# An antibody Fv against a DUF4351 protein

The target, a DUF4351 domain-containing protein from Fimbriiglobus ruber: MEMTESQVVNEWISRGEARGRLVGRRQSLLRLLTKRFSGAVPDEVVRFINEQESPEVLDHWFDAAVEVYTFPQFLAVLKM

The starting Fv: VH: QVQLQESGAEVMKPGASVKISCKATGYTYTLYDDEWVKQRPGHGLEWIGEIYPNFGLIYYNEKFKGKATFTADTSSNTAYMQLSSLTSEDSAVYYCARSASDNEYWGQGTTLTVSS VL: DIELTQSPATLSVTPGDSVSLSCRASQSVSSYLHWYQQKSHESPRLLIKYVSTRASGIPSRFSGSGSGTDFTLSINSVETEDFGMYFCQQTFPLPYTFGGGTKLEIK

Here is the predicted structure of the unmutated complex.
């Protein structure tokens, strides 16, 4: 079953919008961590966050990054 | 089933160094931290610090900075703690513990005796 | 460093009794308070994490409560395998610290 040209273009737009929301969530989380915990987020943590494809998990990590008091407490949330 | 196996008991002279190992088996988690705890009669449990091998992060209790050094070999799933410049105060049981996902695992403990 | 004071130092009970163990922090640890059991010649075992969440495989007779500076571990109907040492631990600020322990022993 083949898609029409209009269906293909609409799917491309939808995938681009979903990708943009993931990138935005990742960037917001990394910015928050840098501001709250004084210093560069370790490269391996940056990679781990950027490999997350679930916007719901990224939102959960963001909420945790707001709520915890220390960086190790945030890392405990990532292990889950 | 995850198991942590620590290296065997050690008897050392003052001034020496020792390296205690903690090998995990039956485990495939990609994200975890290893912690080290000291236990002496009359002093209870003391947290020495923790290492996140996947992130290259180490946190020491300030009391143990310069005494303890953590390393890890992720390919062999083994954590190490080196204790330097040993004194009688270092005589204790040393535990490793690993936190991964929703679980925590403890080694059997390594008894260190430092005597002249 | 945050000091955790456990009381009583020793509890002598008969199997079937219900008990409460206290842990008091020298300053607030929020909800970053955990409980461990250590039997003679064994490694510590995590019982309760974050005040009230039982660790995997821990029987429901163990429960935790409290907040801030005052915390309680409750054991409903003590069983013979429950005798041993109990420690609280805080993971609020570094360094993490443990309480001095409460010994639960058979009367």

The site is mostly helical. VH covers a hydrophobic patch around Phe48, Leu75 and Leu78 and reaches Lys79, while VL meets Tyr69 and Gln73. Numbering is sequential along each chain, and residues without a VH or VL label are the target's. All structures and binding effects here, however plausible, are predictions rather than measurements.

## Around Lys79 and Leu75

What happens with valine in place of VH Leu31, asparagine in place of VH Asp33 and glycine in place of VH Ser101?

Result: Predicted binding is stronger, and this mutant becomes the running best. Valine keeps leucine's contacts with Phe48, Leu78 and Lys79. Asparagine trades a salt bridge to Lys79 for a hydrogen bond and packing, while glycine loses a backbone hydrogen bond there. VH Ser99 gains contact with Lys79, and VL Tyr32 a hydrogen bond to Gln73. No substitution can be credited alone.

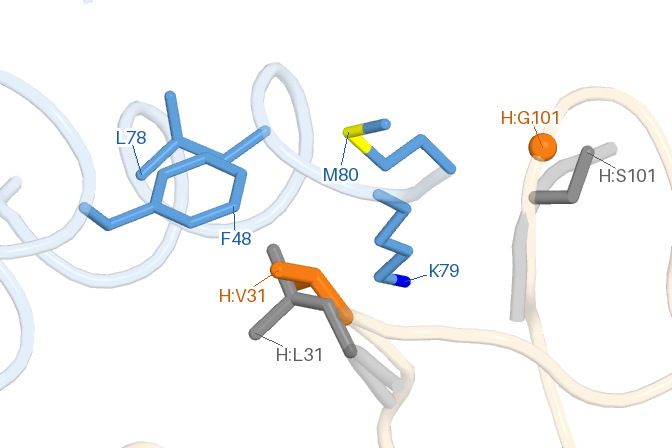
VH Val31 and VH Gly101 near Phe48, Leu78 and Lys79, with old side chains gray, new ones orange and target residues blue. Each close-up shows one of several predicted models, with close polar atoms joined by dashes; the text goes by what most predictions agree on, which may be fewer bonds.

What about valine in place of VH Tyr52, in CDR-H2?

Result: The mutant is a much poorer predicted binder, with no reliable pose. Tyrosine lies against Leu75 and Lys79, and valine is probably too short to span them.

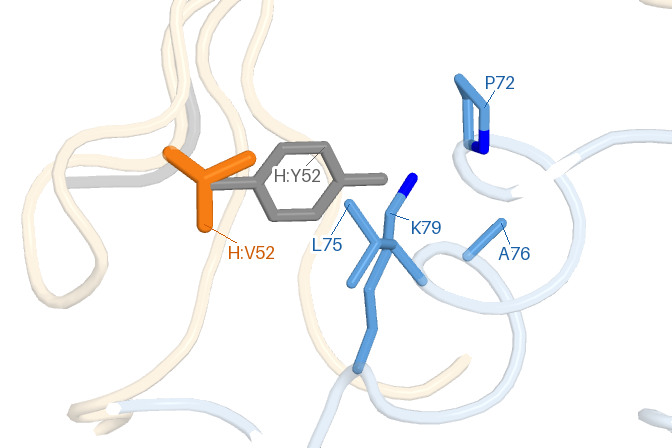
VH Val52 overlaid on the earlier pose, near Leu75 and Lys79.

How does tyrosine in place of VH Phe55 fare, with serine in place of VL Tyr32 and isoleucine in place of VL Phe92?

Result: Predicted binding is far weaker, and the pose is uncertain. VH Phe55 normally nestles among Glu44, Val45, Phe48, Leu75 and Leu78, where a hydroxyl may be costly to bury. Both VL rings that meet Tyr69 also disappear, so the cause is ambiguous.

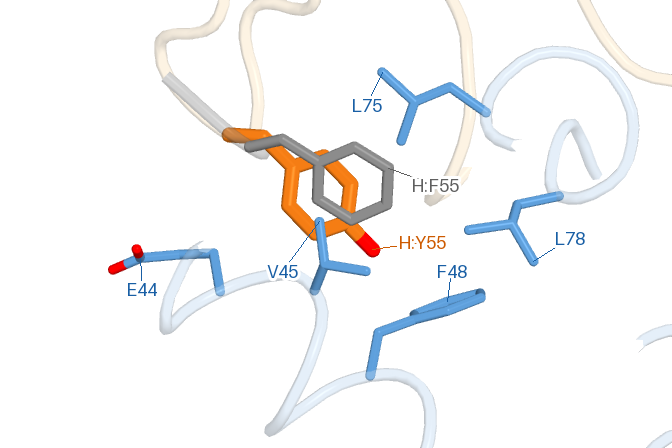
VH Tyr55 overlaid on the earlier pose, near Val45, Phe48 and Leu75.

What follows from serine in place of VH Leu57?

Result: The predicted effect is strongly negative, leaving no dependable pose. Leucine covers Pro42 and Leu75, nonpolar surfaces that small, polar serine presumably leaves exposed.

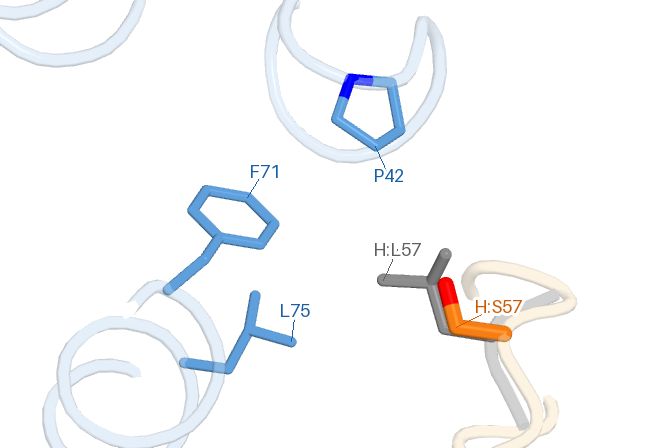
VH Ser57 overlaid on the earlier pose, near Pro42 and Leu75.

## CDR-H1 and Phe48

What does phenylalanine in place of VH Val31 do, together with valine in place of VH Asn54?

Result: This is a far poorer predicted binder that cannot be placed with confidence. VH Asn54 only grazes Glu44, whereas VH Val31 fits against Phe48, Leu78 and Lys79, where a ring might be crowded.

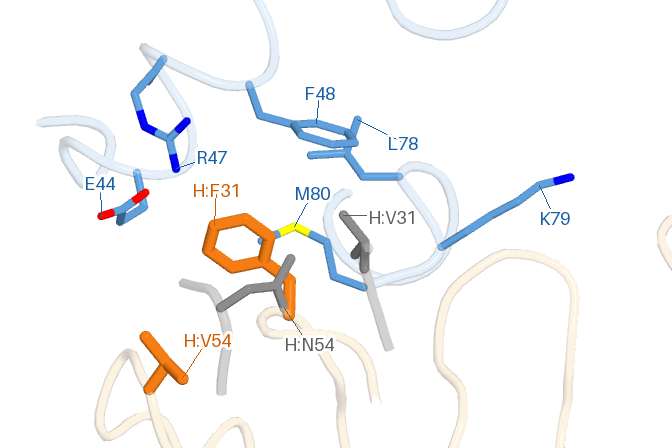
VH Phe31 and VH Val54 near Glu44, Phe48 and Leu78.

And phenylalanine in place of VH Val31 with tryptophan in place of VL Tyr50?

Result: Predicted binding is again much weaker, without a trustworthy pose. VL Tyr50 merely brushes Ala76. Suspicion falls on the shared phenylalanine, though it is never tested alone.

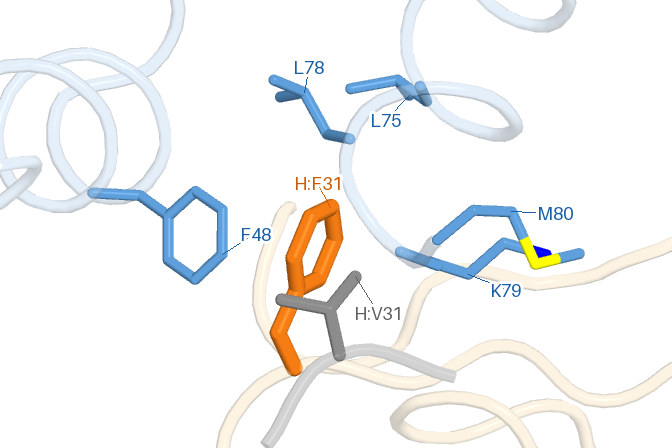
VH Phe31 near Phe48, Leu78 and Lys79.

What comes of glutamate in place of VH Tyr29 and lysine in place of VH Thr30?

Result: The predicted effect is positive, and both substitutions join the running best. Glutamate just reaches Lys79, where tyrosine has no stable target contact. Lysine rests on Phe48, which threonine only skims. Its long methylene chain plausibly suits the ring, although the pair's contributions cannot be separated.

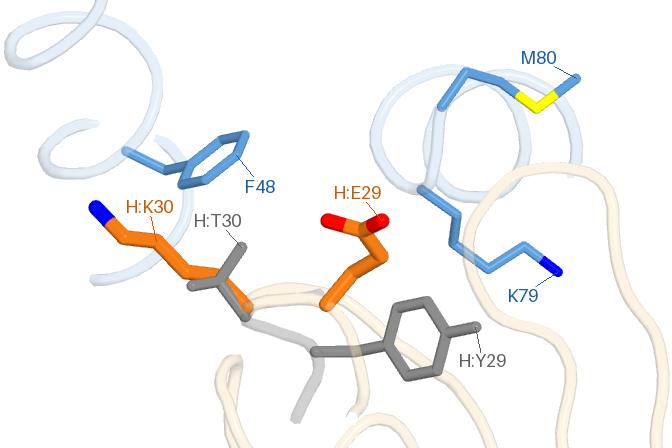
VH Glu29 and VH Lys30 near Phe48 and Lys79.

## The Gln73 and Lys79 contacts

How does the design respond to glutamine in place of VH Tyr32, leucine in place of VL Tyr32 and isoleucine in place of VL Leu94?

Result: Predicted binding is far weaker, and no convincing pose emerges. VH Tyr32 and VL Leu94 hardly meet the target. VL Tyr32 packs against Tyr69 and Gln73 and hydrogen-bonds to the latter, a bond leucine's side chain cannot make.

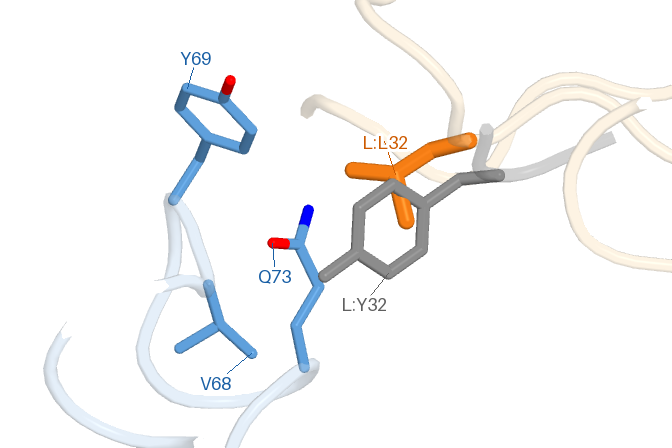
VL Leu32 near Tyr69 and Gln73.

What if the mutant has leucine in place of VH Asn33 and serine in place of VL Phe92?

Result: It is a poorer predicted binder. Leucine still touches Lys79 but cannot hydrogen-bond to it, and serine keeps the backbone bond to Gln73 but loses Tyr69. VH Val31 parts from Leu78. VH Tyr52 leaves Lys79 and bonds to the Ala76 backbone, apparently without making up the losses.

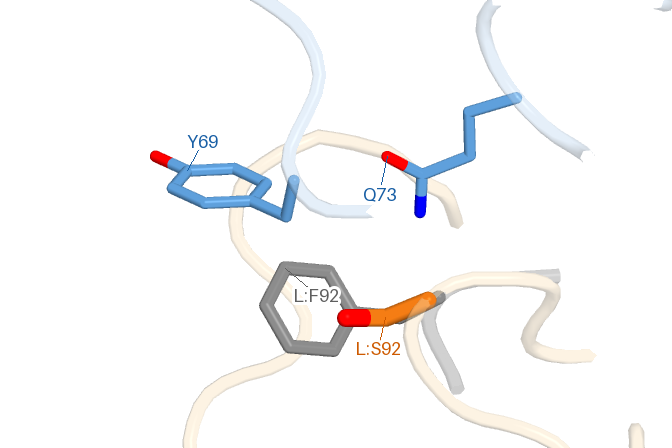
VL Ser92 near Tyr69 and Gln73.

What about tryptophan in place of VH Asn33, aspartate in place of VH Ser99 and glutamate in place of VL Tyr32?

Result: The predicted effect is sharply negative. The Fv adopts a different pose, with tryptophan against Ser28 and Arg31 and neither new acid holding a contact. Removing partners of both Lys79 and Gln73 may undo the original fit.

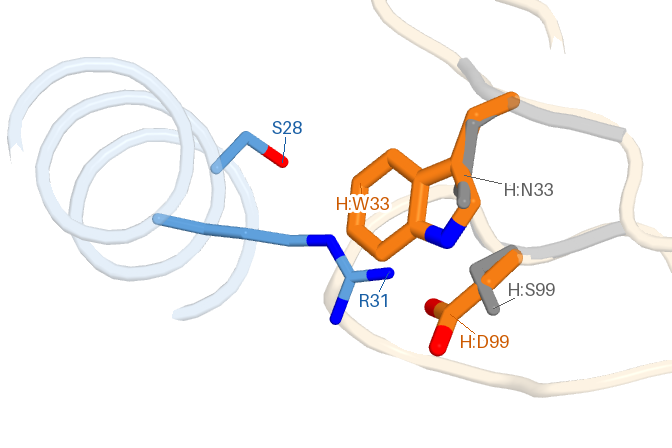
VH Trp33 and VH Asp99 near Ser28 and Arg31, with the earlier binder overlaid.

## CDR-H2 and the hydrophobic patch

How do phenylalanine in place of VH Val31, tyrosine in place of VH Phe55 and isoleucine in place of VH Tyr59 fare together?

Result: They give a much poorer predicted binder with an unresolved pose. The first two recur from earlier weak mutants, and the third removes a ring covering Pro72 and Leu75. Any of them could disturb the patch.

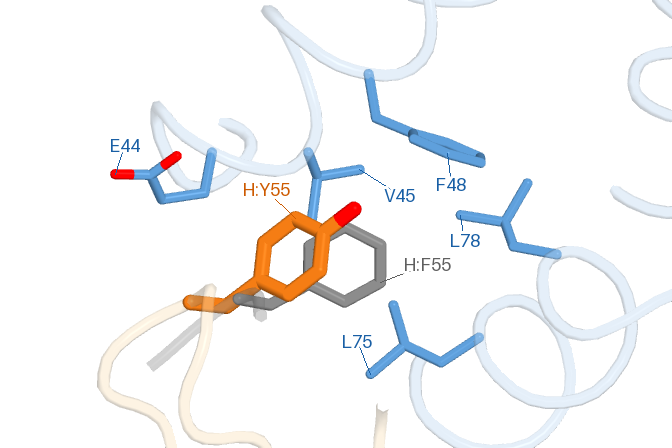
VH Tyr55 overlaid on the earlier pose, near Phe48, Leu75 and Leu78.

What happens with glycine in place of VH Asn54, phenylalanine in place of VH Tyr59 and histidine in place of VL Tyr32?

Result: Predicted binding is much weaker. Phenylalanine retains Pro72 and Leu75, and glycine gives up only a glancing touch on Phe48. The clearer losses are in VL: histidine keeps only packing on Gln73, and both it and VL Ser30 lose Tyr69.

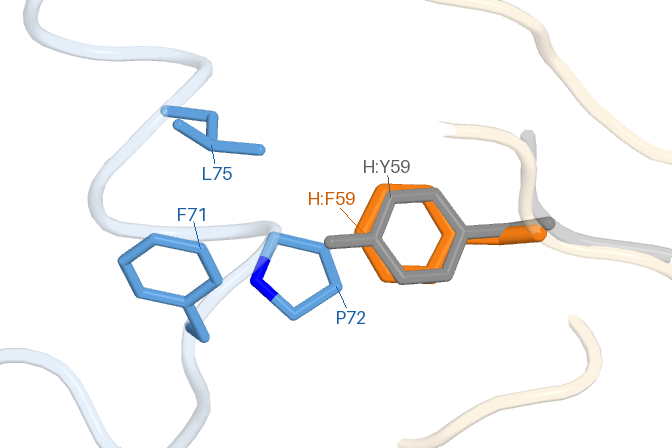
VH Phe59 near Pro72 and Leu75.

What does leucine in place of VH Asn54 do?

Result: The mutant is a better predicted binder and takes over as the running best. Asparagine only brushes Glu44 and Phe48, whereas leucine packs against Phe48. A nonpolar side chain with this reach probably extends the hydrophobic contact.

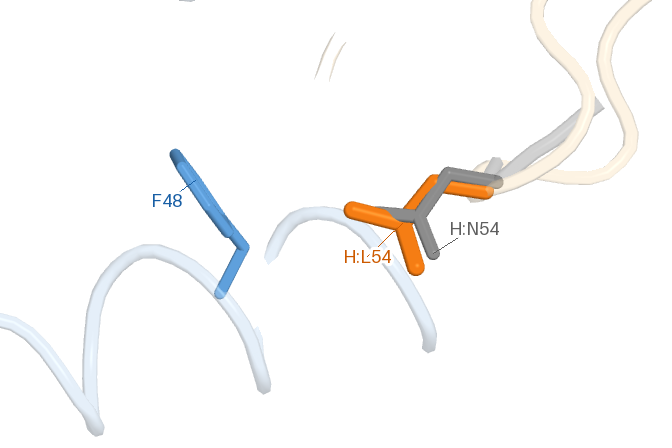
VH Leu54 near Phe48.

## The VL loops, Tyr69 and Gln73

What follows from methionine in place of VH Tyr52, leucine in place of VL Tyr32 and methionine in place of VL Tyr96?

Result: The predicted effect is heavily negative, and the pose is in doubt. VL Tyr96 scarcely reaches Pro72, so the likelier causes are the rings lost from Leu75 and Lys79 in VH, and from Tyr69 and Gln73 in VL.

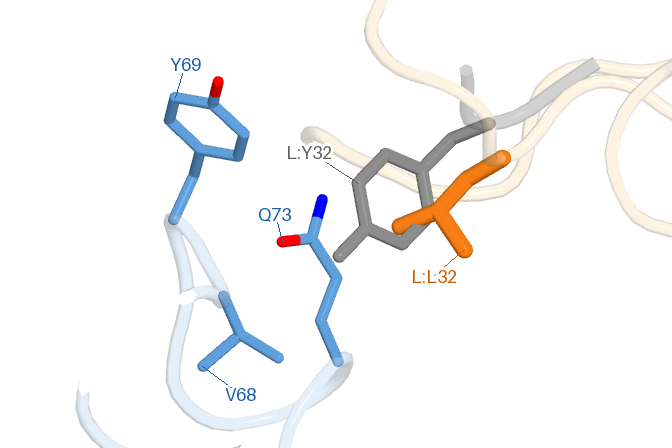
VL Leu32 overlaid on the earlier pose, near Tyr69 and Gln73.

And glutamine in place of VL Tyr32 with tyrosine in place of VL Phe92?

Result: Predicted binding is far weaker. Glutamine touches Gln73 but loses the hydrogen bond and Tyr69. The new tyrosine meets Tyr69 and Thr70 without the backbone bond to Gln73, and VH Asn33 stops packing on Lys79. The two lost bonds may explain much of the drop.

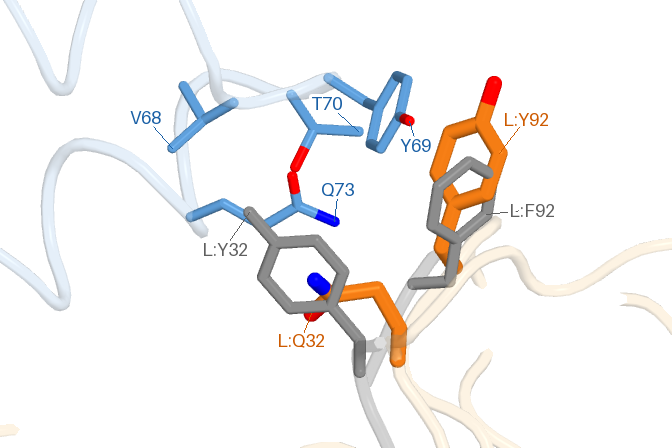
VL Gln32 and VL Tyr92 near Tyr69, Thr70 and Gln73.

What comes of tryptophan in place of VH Asn33, methionine in place of VH Tyr59 and phenylalanine in place of VL Tyr32?

Result: This is a far poorer predicted binder, lacking a credible pose. Phenylalanine has no hydroxyl for Gln73, tryptophan may crowd Lys79, and methionine offers Pro72 no ring. Their shares are unknown.

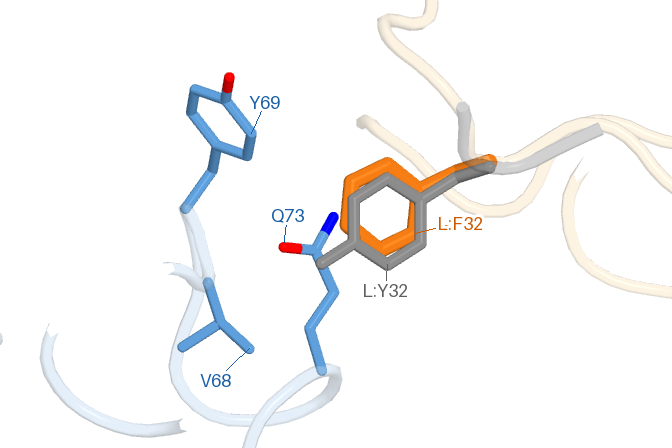
VL Phe32 overlaid on the earlier pose, near Tyr69 and Gln73.

How about leucine in place of VH Val31, glutamine in place of VH Asn33 and aspartate in place of VL Tyr32?

Result: Predicted binding is much weaker. Both VH substitutions preserve their contacts, and aspartate hydrogen-bonds to Gln73, but tyrosine's packing is gone. VL Ser30 loses Tyr69, VL Thr91 its bond to Gln73, and VH Lys30 a salt bridge to Glu51, while VL Tyr50 gains Met80. A hydrogen bond alone seems no substitute for the ring.

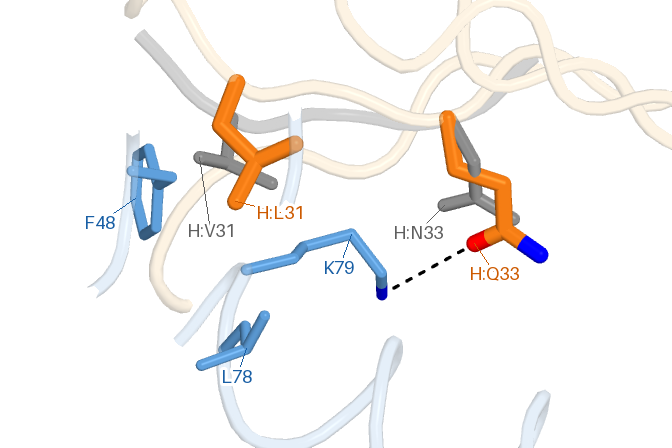
VH Leu31 and VH Gln33 near Phe48, Leu78 and Lys79.

What does leucine in place of VL Thr91 do?

Result: Predicted binding is essentially unchanged, and the running best stands. The hydrogen bond to Gln73 comes from the backbone, which leucine supplies equally well.

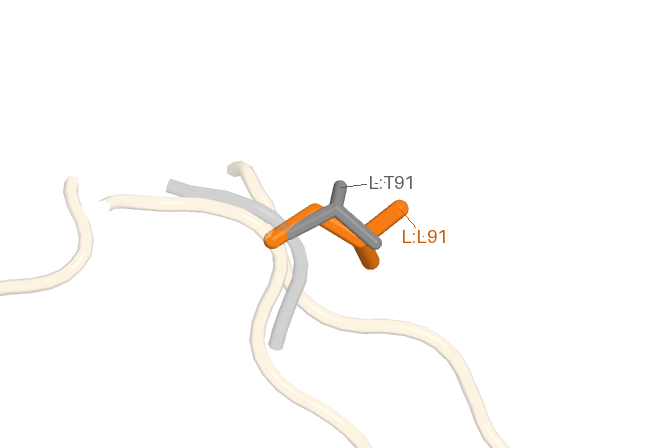
VL Leu91, with no target residue close enough to draw.

## The whole interface

The best design overall: VH: QVQLQESGAEVMKPGASVKISCKATGYTEKVYNDEWVKQRPGHGLEWIGEIYPLFGLIYYNEKFKGKATFTADTSSNTAYMQLSSLTSEDSAVYYCARSAGDNEYWGQGTTLTVSS VL: DIELTQSPATLSVTPGDSVSLSCRASQSVSSYLHWYQQKSHESPRLLIKYVSTRASGIPSRFSGSGSGTDFTLSINSVETEDFGMYFCQQTFPLPYTFGGGTKLEIK

It carries VH Glu29, Lys30, Val31, Asn33, Leu54 and Gly101, all heavy-chain changes, and is a far better predicted binder than the start. In its confidently modelled interface, VH Gly101 makes a backbone hydrogen bond with Lys79.

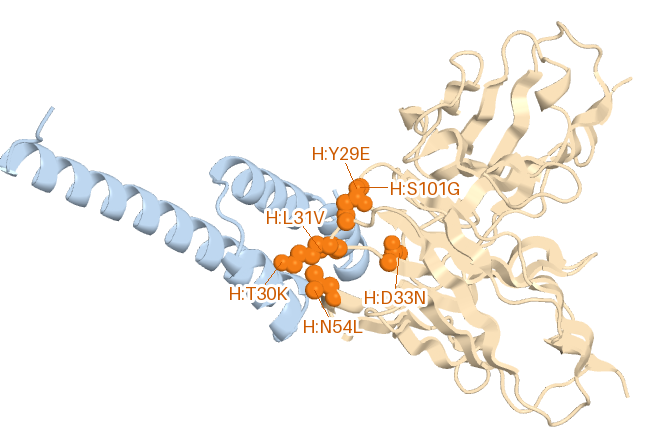
The final complex, target pale blue and binder pale orange, with changed side chains as orange spheres.

The predictions favor nonpolar cover for Phe48, Leu75 and Leu78, supplied by VH Val31, VH Leu54, VH Phe55 and VH Leu57, with rings at VH 52 and 59. Around this patch they favor VH Lys30 opposite Glu51 and a compact hydrogen-bonding amide at VH 33 for Lys79. Tyr69 and Gln73 appear to want VL Phe92 and VL Tyr32, the latter providing both packing and a hydrogen bond. VL 91 works through its backbone and tolerates leucine.

The clearest changes to avoid are a short side chain at VH 52 and a small polar one at VH 57. Bulky rings at VH 31 or 33, tyrosine at VH 55 and every tested replacement of VL Tyr32 also accompany much weaker predicted binding, though always alongside other substitutions.